Biochemist: The target is a Tat pathway signal sequence domain protein from Rhodobacterales: MRAFLTATLIAALPLGVAAQEAPRPLIIELNRIVPLEGACRLTFMAQNNMDVDVAQIVFETVLFTTQGGVERLTLFDMGTLPTARPRVREFDMPGLACEDLGRVLFNGVDTCTGDGLDATMCEGALSPVSRVDSVEVIG

The starting nanobody, numbered sequentially along its chain, is: EVQLVESGGGLVQAGESLRLSCAASGSISSFHLLGWYRQPPGKQREGVAAILGSGTILYAESVKGRFAISKANAKNTVYLQMNSLRPEDTAVYYCKVSESGGSYWGQGTQVTVSS

Predicted starting complex, target first:
Amino acid sequence: MRAFLTATLIAALPLGVAAQEAPRPLIIELNRIVPLEGACRLTFMAQNNMDVDVAQIVFETVLFTTQGGVERLTLFDMGTLPTARPRVREFDMPGLACEDLGRVLFNGVDTCTGDGLDATMCEGALSPVSRVDSVEVIG
Amino acid sequence: EVQLVESGGGLVQAGESLRLSCAASGSISSFHLLGWYRQPPGKQREGVAAILGSGTILYAESVKGRFAISKANAKNTVYLQMNSLRPEDTAVYYCKVSESGGSYWGQGTQVTVSS
């Protein structure tokens, strides 16, 4: 008795299923805010989990008040971010009361340099994080 | 690739107005930010006014109610109307266009406001 097993060849079609997003490797964390006389100090921790050192990165940044209004437009120059080595950067915002800060938006990457890097790659790699419960960080 | 050329700067007296123009070599209908920054003497470059890709308009607190940003897409031009000028508005004014993958800066135009 010959049983013909019809092997249905299921061609693995490249499905139109959206690929799952990998965790973004350039972590920029607002770590703390400190009231100063006449200013608010923002402390960021940067963790570059990419495979390439960042020679310089500058963020086009917008600050918002707790009431959702724009407070200012600024540039945050994070400088050099070696792979897997955390860096801390502080920015003093004159005329900002820390209790009035509600949100930090990284609106884009102004500059990003490194071997094989450009601003598009750095934008796509950005993972904004906040450890400050009163301040949202987005980008 | 977008090239930006500012014009309309000059010397004016306090209380007067100026209108800055920024001519772009390419379309400005798709962007993350269209805006104006300035660099006062001996200070870092600071944001003045911007239009975000969402249409949201931003102003520095020091210029709110005095300055107005606008654009004309058909002319690929961004404008800054500066009213009630003060000596502290003295700076080199730069136009910026940001899009996915980077930003473009103009060469700057000097604005000097005498008291």

Structural biologist: Every structure and outcome here is a computed prediction, not a laboratory measurement.

Biochemist: The first round is L52S/G101I. In the binder's CDR2, L52 grazes target N107, and in CDR3, G101 makes a backbone hydrogen bond to target T120. Does the pair favour binding or disfavour it?

Structural biologist: It is predicted to disfavour it. No reliable pose emerges, and this round cannot separate the edits. The start remains our working design.

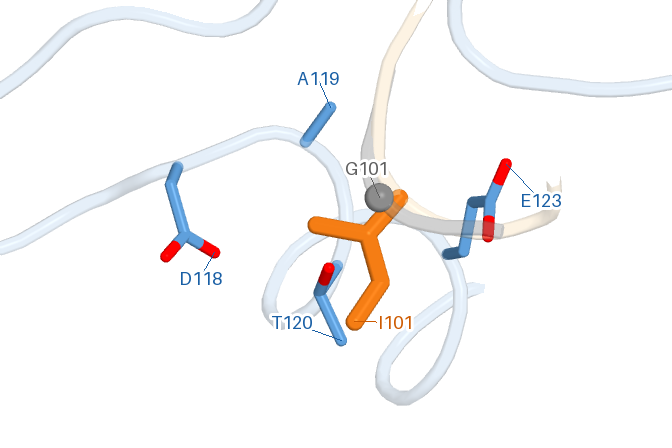
G101I overlaid on the earlier pose near target T120 and E123, with the old side chain gray, the new one orange and target residues blue. Dashes in these pictures mark polar contacts in a single prediction; some don't hold up in repeat predictions, and the text doesn't count them.

Biochemist: Does G101I alone, at that T120 contact, gain or lose affinity?

Structural biologist: It loses predicted affinity, again with an uncertain pose. Glycine may permit a close approach to the target's helix that branched isoleucine cannot. G101 stays.

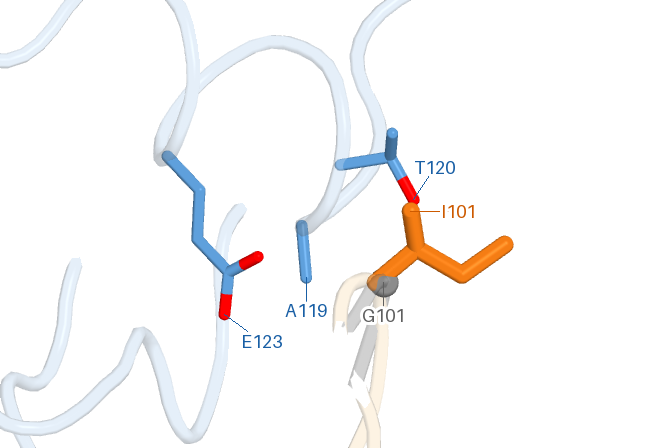
G101I overlaid on the earlier pose near target A119, T120 and E123.

Biochemist: Binder S100, in CDR3, hydrogen-bonds to target E123. What should we expect from S100P?

Structural biologist: Enhanced binding is expected, so it joins the working design. Proline only brushes E123, but may stiffen the loop enough to outweigh the lost bond.

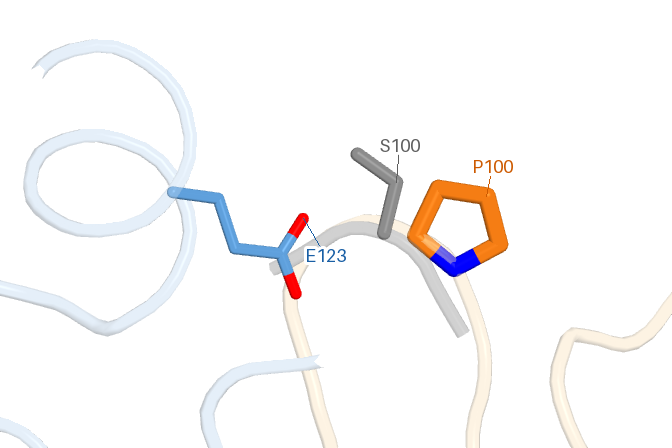
S100P beside target E123.

Biochemist: Binder S98, also in CDR3, hydrogen-bonds to target E60. Is S98T beneficial, detrimental or neutral?

Structural biologist: Strongly detrimental in the prediction, with no dependable pose. Threonine keeps the hydroxyl, so its extra methyl may crowd the site. We keep serine.

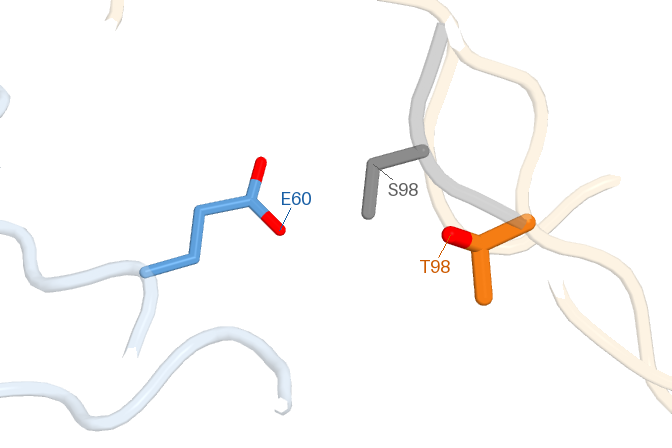
S98T beside target E60.

Biochemist: In CDR1, binder L33 rests against target E60 and L73. Does L33P favour binding?

Structural biologist: The prediction strongly disfavours it, and the pose is unresolved. Proline probably sacrifices leucine's packing and distorts the backbone. L33 stays.

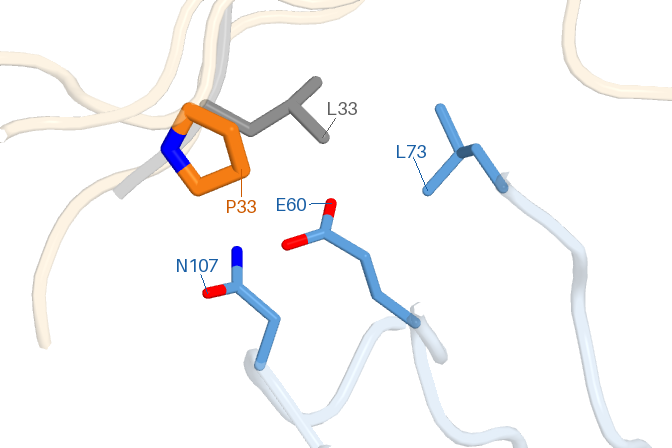
L33P overlaid on the earlier pose near target E60, L73 and N107.

Biochemist: Neighbouring H32 makes a backbone hydrogen bond to target N107. Does H32R gain or lose affinity?

Structural biologist: It gains a great deal of predicted affinity and is carried forward. Arginine lies against target N107 and G108 and forms a salt bridge with E123. Its length and positive charge seem to let it reach from strand to helix.

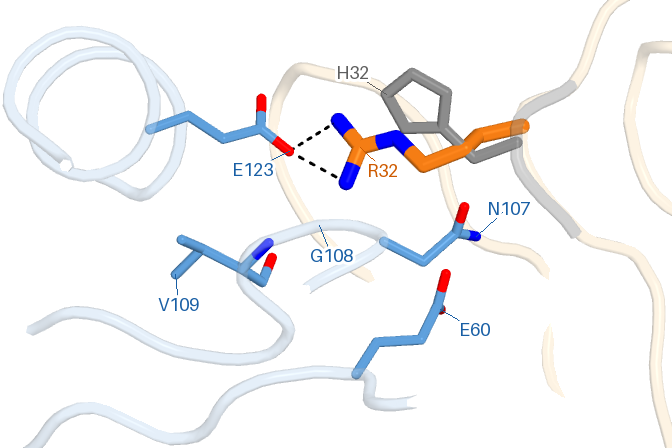
H32R among target N107, G108 and E123.

Biochemist: Binder L58, in CDR2, packs against target V62 and V70. What is the expected effect of L58I?

Structural biologist: Essentially none, so the working design is unchanged. Isoleucine keeps V70 but loses V62, while binder R32 gains a hydrogen bond to the target's N107 backbone. Either hydrophobic isomer seems to fit.

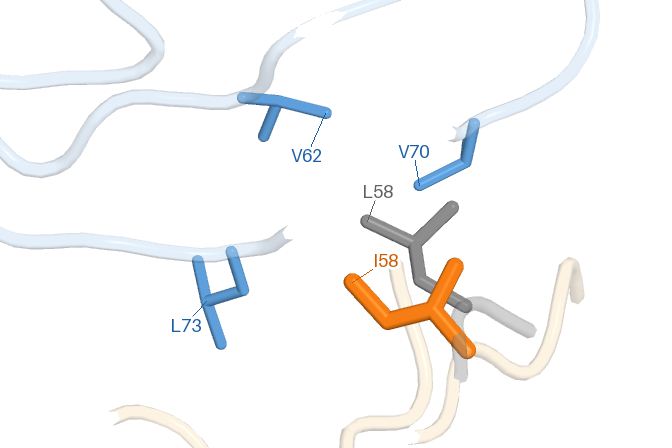
L58I near target V62, V70 and L73.

Biochemist: How would you label S98V/S103A? These CDR3 serines hydrogen-bond to target E60 and D110 respectively, and S103 also packs against D110.

Structural biologist: Highly detrimental, as modelled, and no convincing pose remains. Both edits remove a hydroxyl from a carboxylate partner, a plausible cost, though I cannot divide the blame. Both serines stay.

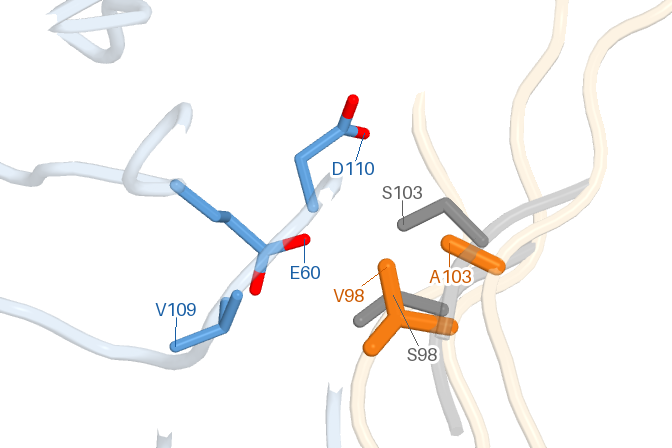
S98V/S103A overlaid on the earlier pose near target E60 and D110.

Biochemist: Does S98L/P100I favour binding or disfavour it? S98 bonds to target E60, and P100 now lightly touches target T120.

Structural biologist: It is predicted to disfavour it heavily, so we drop it. L98 packs against E60 without a hydrogen bond, and I100 skims T120 and E123. Binder Y37 and S103 gain hydrogen bonds to E60 and the D110 backbone, but R32 loses its packing on N107 and G108. The bulkier pair may disturb the fit nearby.

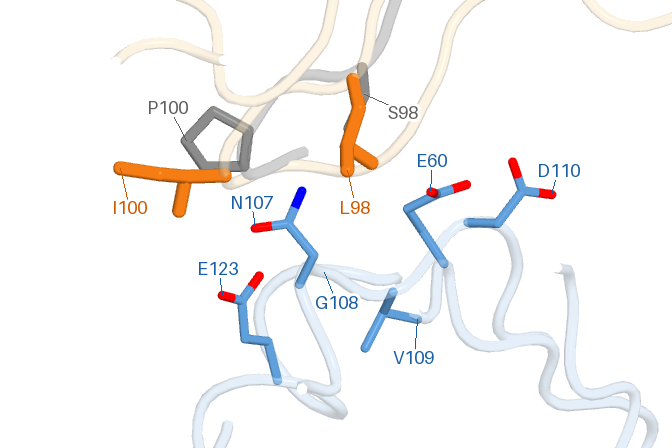
S98L/P100I near target E60, N107, D110 and E123.

Biochemist: R32E/P100Y replaces the arginine spanning target N107, G108 and E123, and the proline near T120. Is affinity gained or lost?

Structural biologist: The prediction shows a large loss and no trustworthy pose. Glutamate would likely repel E123, though tyrosine may also contribute. Neither is kept.

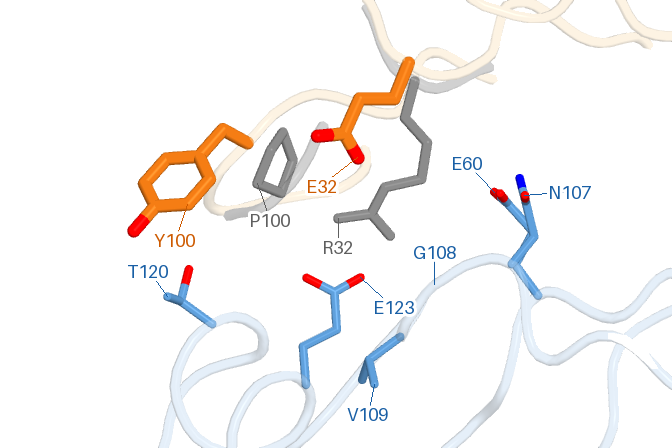
R32E/P100Y overlaid on the earlier pose near target N107, T120 and E123.

Biochemist: What do you expect from R32K, at that same N107, G108 and E123 site?

Structural biologist: Diminished binding is expected, so arginine stays. Lysine retains the salt bridge and hydrogen-bonds with N107, but loses the packing against N107 and G108. Charge alone seems insufficient, and arginine's broad, flat end may supply the rest.

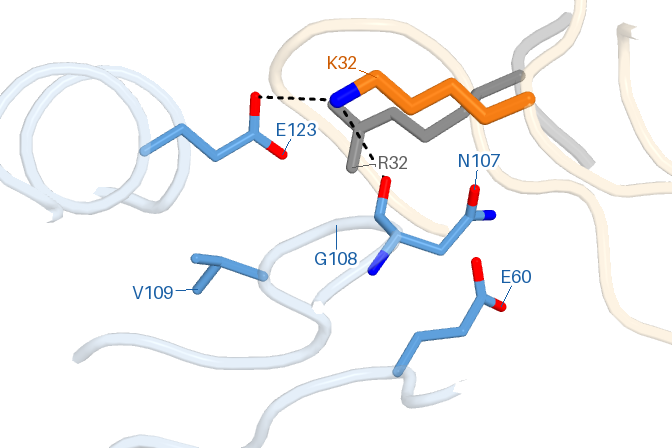
R32K among target N107, G108 and E123.

Biochemist: Is P100L, replacing the proline that brushes target T120, beneficial, detrimental or neutral?

Structural biologist: Detrimental, by prediction. Leucine only grazes E123, and although binder R32 gains a hydrogen bond to the N107 backbone, we keep proline. Its value probably lies in shaping the loop.

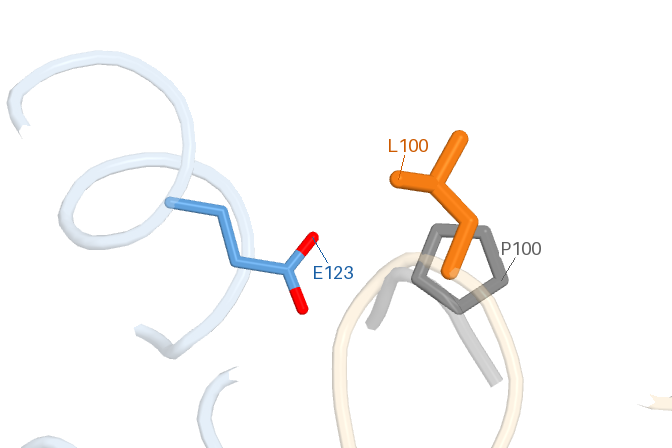
P100L beside target E123.

Biochemist: Binder A50, in CDR2, just reaches target L73. Does A50Y favour binding?

Structural biologist: It is strongly disfavoured in the prediction, with the pose in doubt. There may be no room for an aromatic ring there, so alanine stays.

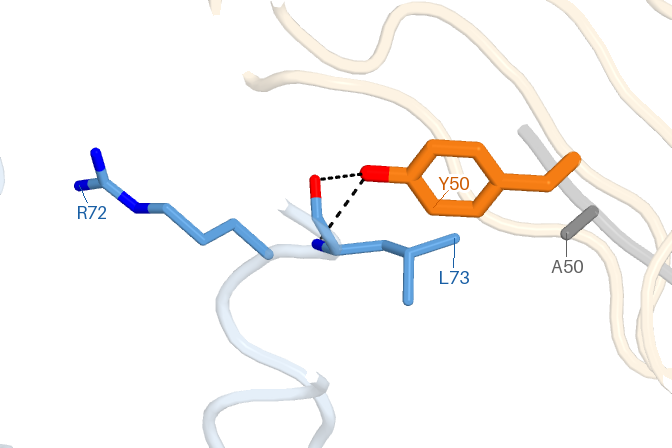
A50Y near target R72 and L73.

Biochemist: Does S98K gain or lose affinity, in place of serine's hydrogen bond to target E60?

Structural biologist: Predicted affinity falls sharply, without a settled pose, and S98 remains. Lysine complements the charge, but every replacement tried here is larger than serine, which suggests that space is the constraint.

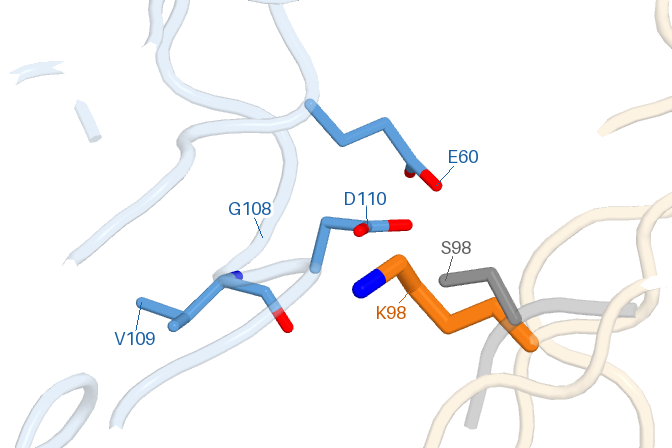
S98K overlaid on the earlier pose near target E60 and D110.

Biochemist: What is the expected effect of L33F/G102A? L33 packs against target E60 and L73, while G102, in CDR3, skims target V109, D110 and A119.

Structural biologist: Binding is expected to diminish greatly, and neither edit is kept. F33 still meets E60 and L73, but A102 has no lasting contact. Binder R32 loses its packing on N107 and G108, and Y37 loses L73. Added bulk at either position might shift the binder.

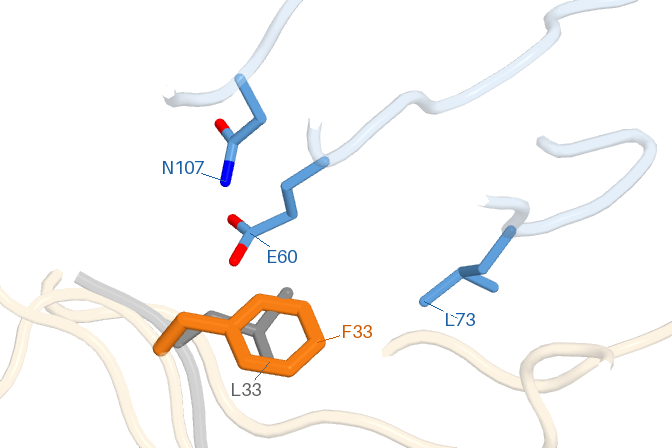
L33F near target E60, L73 and N107.

Biochemist: Which label fits L58I/E99R? L58 touches target V62 and V70, and E99, in CDR3, has no consistent target contact.

Structural biologist: Beneficial, as predicted, and both edits enter the working design. I58 packs against V70 and L73, and binder R32 gains the hydrogen bond to the N107 backbone. Since L58I alone is neutral, E99R probably makes the difference, alone or in combination. R99 has no consistent contact either, so contacts don't explain it, but the charge reversal may suit this acidic surface.

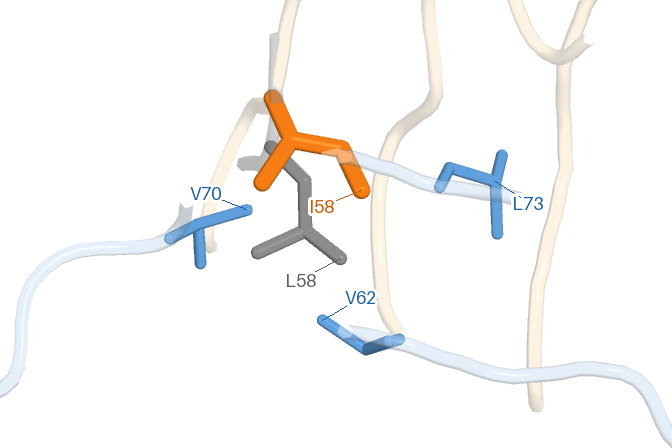
L58I near target V62, V70 and L73.

Biochemist: With I58 now against target V70 and L73, does I58M favour binding or disfavour it?

Structural biologist: It is predicted to disfavour it, so isoleucine stays. Methionine touches V70 but loses L73. An unbranched, flexible chain may fill this patch less well than leucine or isoleucine.

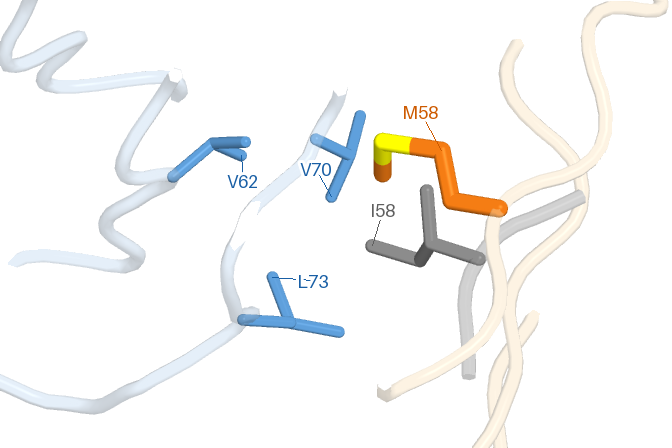
I58M near target V62, V70 and L73.

Biochemist: Which design comes out best overall?

Structural biologist: The one carrying H32R/L58I/E99R/S100P, which has a confidently modelled interface and is predicted to bind far better than the start: EVQLVESGGGLVQAGESLRLSCAASGSISSFRLLGWYRQPPGKQREGVAAILGSGTIIYAESVKGRFAISKANAKNTVYLQMNSLRPEDTAVYYCKVSRPGGSYWGQGTQVTVSS

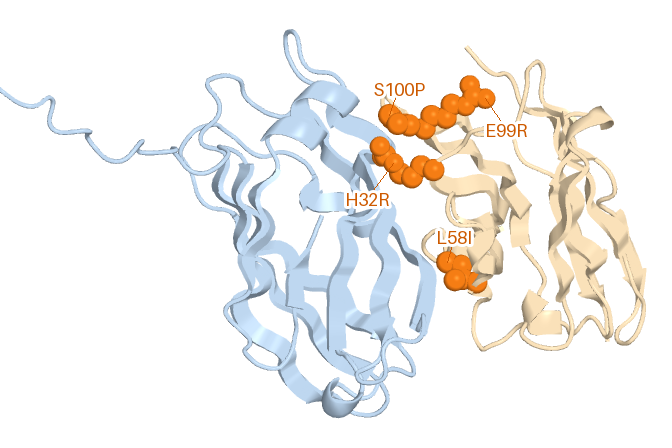
The final complex, with the target pale blue, the binder pale orange and side chains that differ from the start as orange spheres.

Biochemist: What does this target want from a binder?

Structural biologist: The predictions favour positive charges and small hydrogen-bond donors facing its acidic residues. Binder R32 pairs with target E123 while lying along N107 and G108, K96 forms salt bridges with E60 and D110, and S98 and S103 hydrogen-bond to E60 and D110 respectively.

They also favour hydrophobic cover for target V70, L73 and L75, supplied by binder L33, a branched aliphatic residue at 58, and framework Y37 and W105. W105 also hydrogen-bonds to D110, and binder G47 pairs backbone to backbone with L73. K96 and those framework residues are never varied, so their roles rest on the modelled contacts alone.

In CDR3, the predictions prefer proline at 100, glycine at 101 and probably arginine at 99. They argue against anything larger than serine at 98, a bulky ring at 50, proline at 33, methionine at 58, and giving up arginine at 32, even for lysine.